# Nanobody design against a Bacteroidota sorting domain

The target is a Bacteroidota protein with a secretion system C-terminal sorting domain; this sequence may cover only one domain.

Target sequence: MKKNYLLIIVLLTSTLSFGQLSNSEPRNGYNQIDGFAVYPNPITNGSFRISFTQGTTKELKVYDMLGKLVLAKNVRRNVLIKVDKLNPGIYILRVEEDGKKATRKLVIE

Starting nanobody (VHH): QVQLQESGGGLVQPGGSLRLSCAASGSTSGFLAMGWYRQTPGNQRELVATIDSRGRTRYADSLKGRFTISRENAENTVYLQMNSLKPEDTAIYYCKYLQLISDDDIRDYWGQGTQVTVSS

Backbone model:
Amino acid sequence: MKKNYLLIIVLLTSTLSFGQLSNSEPRNGYNQIDGFAVYPNPITNGSFRISFTQGTTKELKVYDMLGKLVLAKNVRRNVLIKVDKLNPGIYILRVEEDGKKATRKLVIE
Amino acid sequence: QVQLQESGGGLVQPGGSLRLSCAASGSTSGFLAMGWYRQTPGNQRELVATIDSRGRTRYADSLKGRFTISRENAENTVYLQMNSLKPEDTAIYYCKYLQLISDDDIRDYWGQGTQVTVSS
């Protein structure tokens, strides 16, 4: 009786853990906004494109690593963002849509 | 997870000095930046000073060179040296840690806050 419970519990926990491990690719849990993509990154020509599956309005904010807001824009499905006035470096892109959030490291060269 | 332990706050007279410290512990790999923010009642948190992984710093313009941020790399600790303190510097000071987990997972961690009160 008790050995059968232990075996069943181990099987159940193993399948749950295995299911989480088999989802090692990027998950919507870290990116809550469907279809969110940024390219190119690194940004080499002073602009990047941001795209989404849905055409709803998203609030887009870019911060430098020291916390300064350097760009804020409302965007839709696919848009070119110019960053030619920003110095080379690492930036943090944050996007929000109705409480859903997404984040991406941007590298400007 | 990153845990932040702040210390060094307190009561000081105008013109005095305080040194705040913030020690980061736990899973601290992926360090991008640490900094200090402050908040007064009824207002949003405002930037005081930050330092990034390359040692670059930035300060709020209102400080006029009175504050200095520094970092002890071996200890994952940042300090805020506050000199020539004024009553308007009275606030709760919060430590922030910015961590890169992956290109799409960048996390903010905040300390509990430490009170700084500048009053005669």

The site combines strands carrying target I92, R94, T103 and K105 with a loop bearing M65 and L66. Initially, the binder's CDR3 meets the strands, while CDR1 and CDR2 meet the loop. Numbering is sequential along each chain.

Every structure and binding outcome here is computed by a predictive model, not measured. Each variant places substitutions in the binder and is compared with the parent sequence, the best design so far.

## CDR3 and the target strands

What does D105I + R107E do?

Result: The variant is expected to be a stronger binder and becomes the parent sequence. Binder D105 only grazes target Y30, whereas I105 rests against Y30 and R104. E107 also reaches Y30, where R107 had no lasting contact.

The binder repositions: its D104 replaces D103 in backbone hydrogen bonding to target K105, its I106 bonds to the T103 backbone, and its L98 meets I92. Binder D103 loses its salt bridge to K105, and D52 leaves M65. Added nonpolar contact and backbone pairing plausibly outweigh these losses, though neither substitution is tested alone.

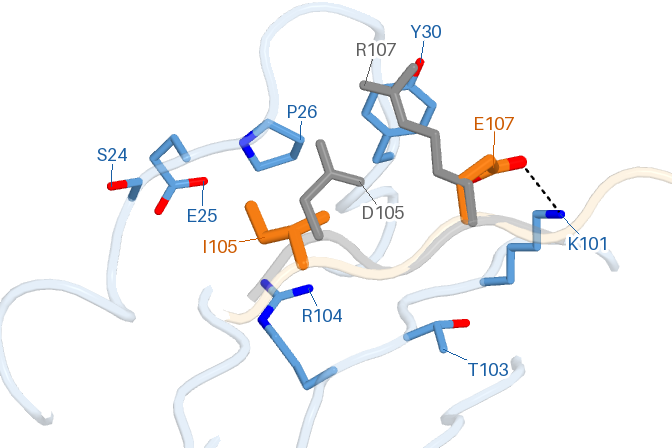
D105I + R107E near target Y30 and R104, with the old binder laid onto the new pose; old side chains are gray, new ones orange and target residues blue. The close-ups each come from a single predicted structure, whose polar contacts are dashed; a bond that most other predictions lack is treated as absent in the text.

How does I105D + I106F fare?

Result: A much weaker binder is expected, with no reliable placement on the target. The parent's I105 touches target Y30 and R104, and its I106 lies against I92 and T103 through K105. Aspartate gives up nonpolar surface, while phenylalanine may be too bulky beside the paired backbones.

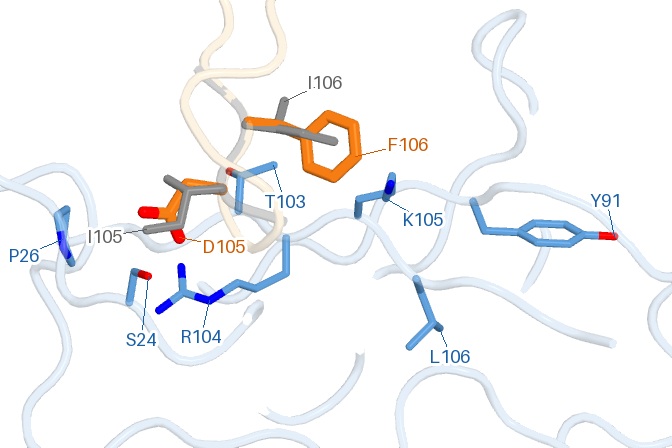
I105D + I106F laid onto the parent's pose, near target T103, R104 and K105.

What follows from I101E + D108N?

Result: This variant is expected to bind far more weakly, and no dependable pose emerges. In the parent, binder I101 touches target Y30, and binder D108 forms salt bridges with target R94 and K101. Neutral asparagine cannot keep those charge pairs, a possible cause, although position 101 changes too.

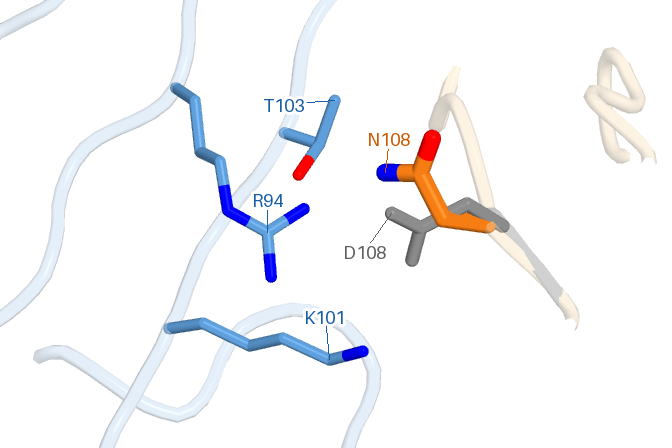
D108N laid onto the parent's pose, near target R94 and K101.

What about A33S + I106V?

Result: The prediction is a stronger binder, so both substitutions are carried forward. Binder S33, like the alanine, only brushes target M65. In a shifted pose, V106 retains the backbone bond to target T103 and contact with T103 through K105, but no longer reaches I92. The smaller side chain may sit more comfortably, though the contacts show no clear gain.

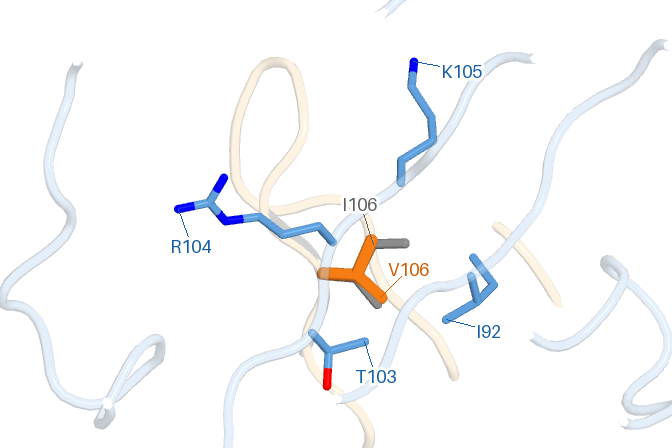
I106V beside target I92, T103, R104 and K105.

How does D104F + D108E compare?

Result: It is expected to be a weaker binder. Binder F104 keeps the backbone bond to target K105 and adds contact with N41. E108 still pairs with target R94, but as the pose moves, both it and binder E107 lack the parent's salt bridges to target K101. The longer acid may fit this basic patch less well.

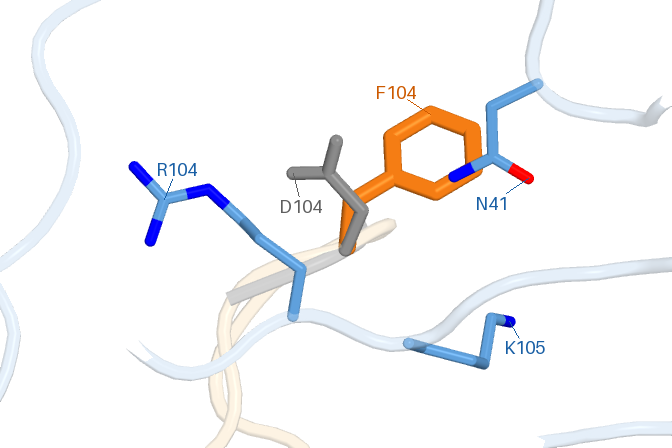
D104F beside target N41, R104 and K105.

## The CDR1 and CDR2 face and the flanks of CDR3

What happens with D52N + L100R?

Result: Expected binding is much weaker, and the model cannot place the variant with confidence. The parent's D52 touches target L66, and its L100 lies along K105. Arginine would put positive charge beside that lysine, so repulsion is plausible; the contribution of D52N is unresolved.

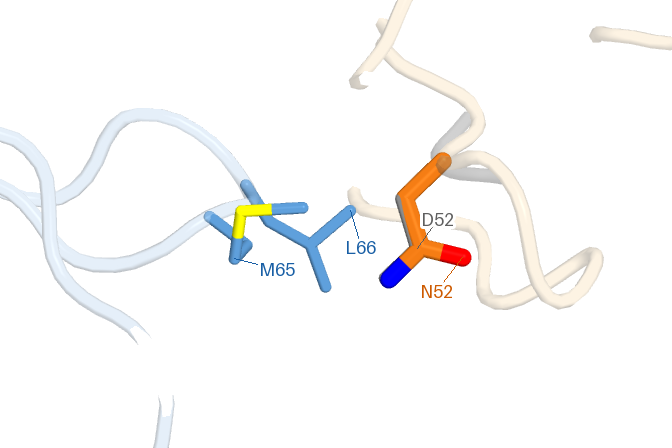
D52N laid onto the parent's pose, near target M65 and L66.

What is the effect of R58I + I101F + E107D?

Result: The variant is expected to be a far weaker binder, without a credible pose. Binder R58 had a salt bridge to target D64, a hydrogen bond to the L66 backbone, and contact with L66 and K68. Isoleucine cannot supply those polar interactions. Binder I101 and E107 both touched target Y30, with E107 also pairing with target K101, so several regions are disturbed together.

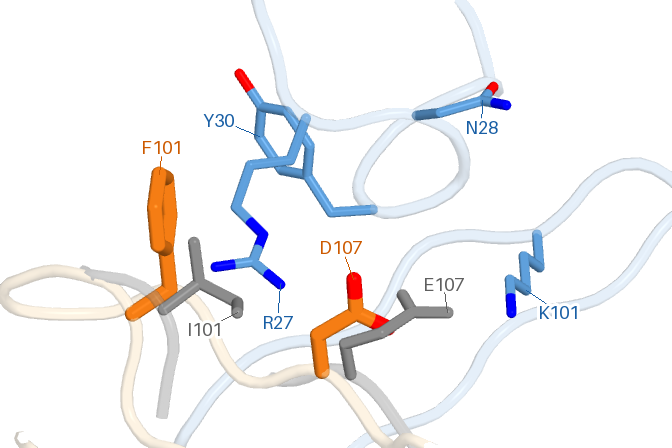
I101F + E107D near target N28, Y30 and K101.

Where does T28I + M34S + I101E lead?

Result: It gives an expected stronger binder and the next parent sequence. Binder positions 28 and 34 make no persistent target contact before or after, and E101 gives up isoleucine's contact with target Y30. Elsewhere, binder S33 gains a hydrogen bond to the target M65 backbone, D52 regains M65, and D104 hydrogen-bonds to N41. Salt bridges from binder R58 to target D64 and binder E107 to target K101 disappear.

The benefit appears indirect, perhaps through loop shape. Because I101E is tolerated here, D108N becomes the likelier cause of the earlier I101E + D108N outcome.

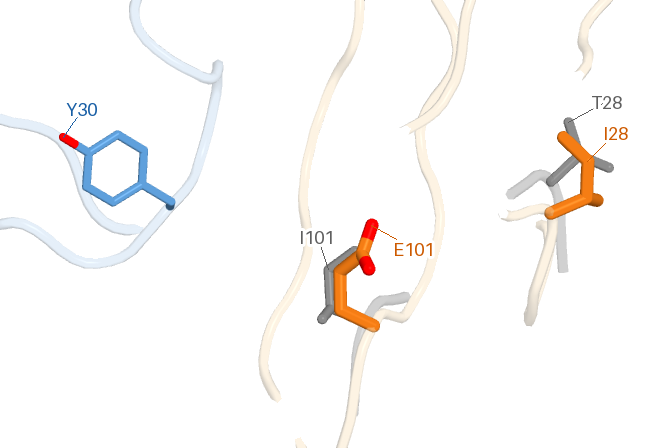
T28I + I101E, shown with target Y30.

## The acidic end of CDR3 and the target loops

How does D108Q + Y109W perform?

Result: A far weaker binder is expected. Binder D108 forms a salt bridge with target R94 and a hydrogen bond to the G29 backbone; neutral Q108 only hydrogen-bonds to R94. W109 loses tyrosine's faint contact with target N28, and the pose shifts, separating binder L98 from target I92. Like D108N, this suggests that the charge matters.

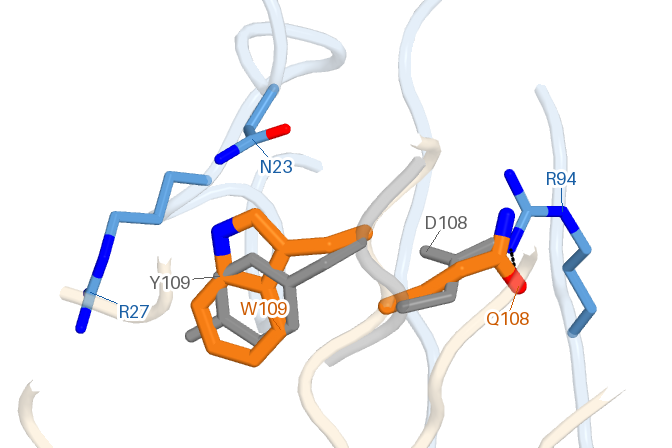
D108Q + Y109W near target R27 and R94, with the old binder laid onto the new pose.

What comes of L32F + E107Q?

Result: The variant is expected to be a weaker binder. Binder F32 extends leucine's contact with target M65 to I90, I92 and K105, while Q107 touches Y30 instead of G29. Binder R58 regains its bond to the target L66 backbone, but R56 leaves L66 and V106 leaves R104. The ring may displace its neighbors, or the lost charge may matter; a wider contact does not ensure improvement.

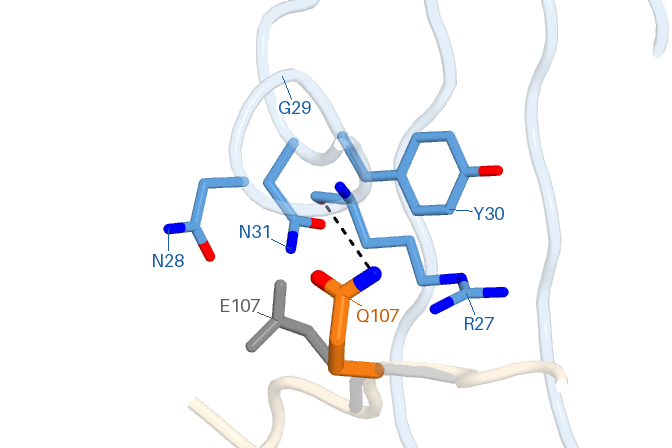
E107Q beside target N28, G29 and Y30.

What does R56Y + R58T + V106L bring?

Result: The model expects a much weaker binder and finds no convincing pose. In the parent, both binder arginines lie against target L66, and R58 also reaches K68. Tyrosine and threonine would reshape that surface, while leucine enlarges the side chain facing target T103 through K105. Any of these could contribute.

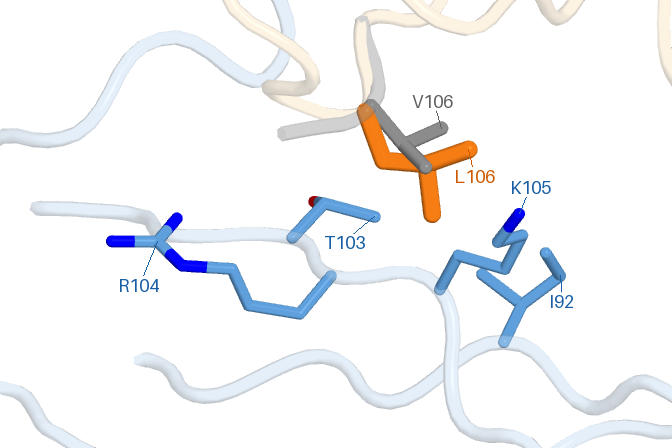
V106L laid onto the parent's pose, near target I92 and T103 through K105.

And T57V + Y109T?

Result: Expected binding is essentially unchanged, and the parent sequence stays. Binder position 57 skims target L66 as either residue, and T109 drops the marginal contact with target N28. Both positions seem peripheral, which points toward D108Q in the earlier D108Q + Y109W variant.

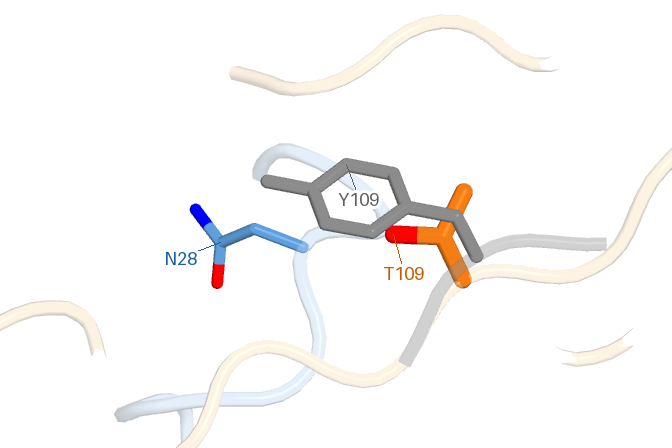
Y109T near target N28.

## The nonpolar surface around target M65, I92 and K105

What is the outcome of S33D + L100F + D104E?

Result: This is expected to be a far weaker binder, with its placement uncertain. Binder S33 hydrogen-bonds to the target M65 backbone, probably as a donor, a role aspartate would fill poorly. Phenylalanine adds bulk where binder L100 meets target K105, and glutamate lengthens the side chain that bonds to target N41. Their effects cannot be separated.

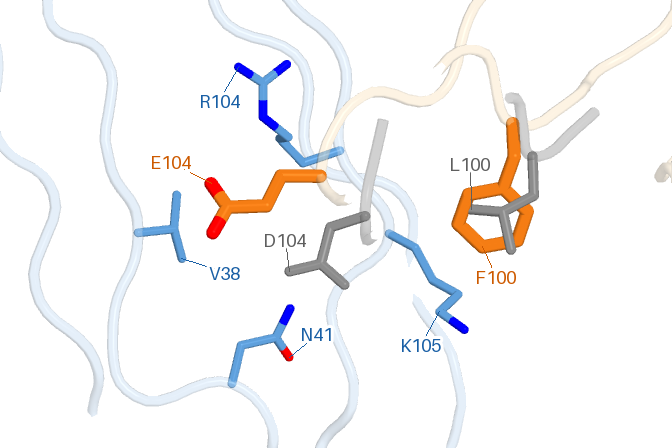
L100F + D104E laid onto the parent's pose, near target N41 and K105.

How does V106L + Y109M turn out?

Result: Expected binding falls steeply. Binder L106 keeps valine's contacts and backbone bond and adds target I92, while M109 has no stable partner. The binder shifts, its E107 leaving target G29 and its R58 regaining the L66 backbone bond. Since position 109 tolerated threonine, leucine is the likelier cause, perhaps because its shape suits this strand poorly.

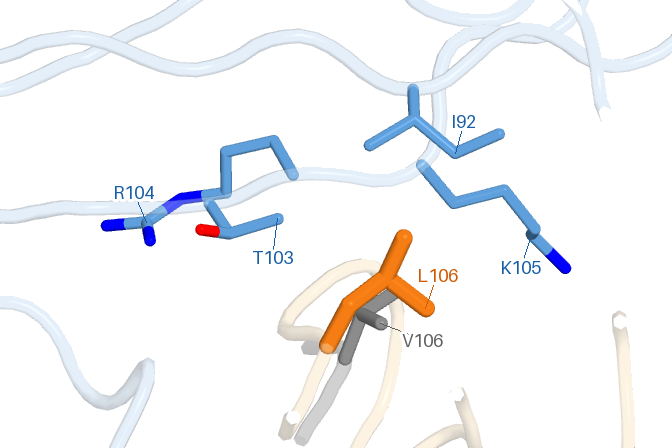
V106L beside target I92 and T103 through K105, with the old binder laid onto the new pose.

What does L32A + L98E do?

Result: The expectation is a much weaker binder, lacking any trustworthy pose. Binder L32 covers target M65, and L98 covers I92. Alanine shortens one nonpolar contact and glutamate brings charge to the other, both probably poor matches for these hydrophobic residues.

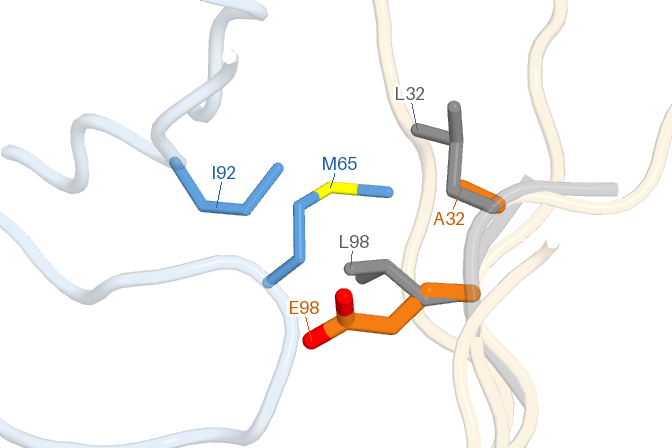
L32A + L98E laid onto the parent's pose, near target M65 and I92.

What happens with L98T + E107R?

Result: This variant is expected to be a weaker binder. Binder T98 loses target I92 and only grazes R94, while R107 touches Y30 in place of G29. New contacts from binder R58 to the target L66 backbone and binder I105 to target N31 do not compensate. Reduced nonpolar cover and charge reversal near basic target residues are both plausible causes.

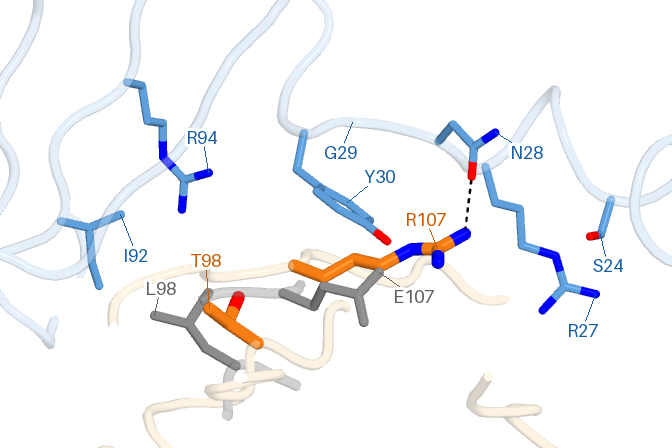
L98T + E107R near target G29, Y30, I92 and R94.

## What this target wants

The best design carries T28I + A33S + M34S + I101E + D105I + I106V + R107E. It is expected to be a much stronger binder than the start, with moderate confidence in its modelled interface.

Final sequence: QVQLQESGGGLVQPGGSLRLSCAASGSISGFLSSGWYRQTPGNQRELVATIDSRGRTRYADSLKGRFTISRENAENTVYLQMNSLKPEDTAIYYCKYLQLESDDIVEDYWGQGTQVTVSS

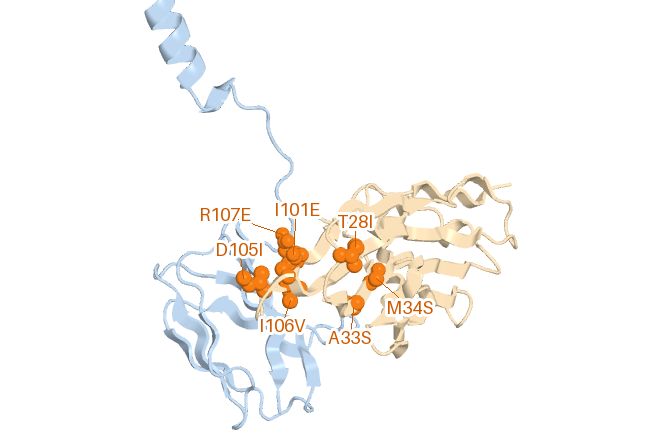
The final complex, with the target pale blue, the binder pale orange and side chains differing from the start as orange spheres.

The predictions favor a CDR3 whose D104 and V106 pair through their backbones with target K105 and T103. They favor compact valine at binder 106, nonpolar isoleucine at 105 against target R104, and leucines at 32, 98 and 100 against target M65, I92 and K105. Binder D108 supplies a short acid for target R94, and glutamate is preferred at 107. Around target M65 and L66, the favored binder keeps hydrogen-bonding S33 and T50, together with D52, R56 and R58. Binder K96 remains close to target R94, an untested like-charge pairing.

Because substitutions always came in groups, individual preferences are inferences. The predictions argue against leucine or phenylalanine at binder 106, neutralizing or lengthening D108, removing the acid at 107, and placing charge at 98 or 100. Extra contact is worth little if it unsettles the rest of the interface.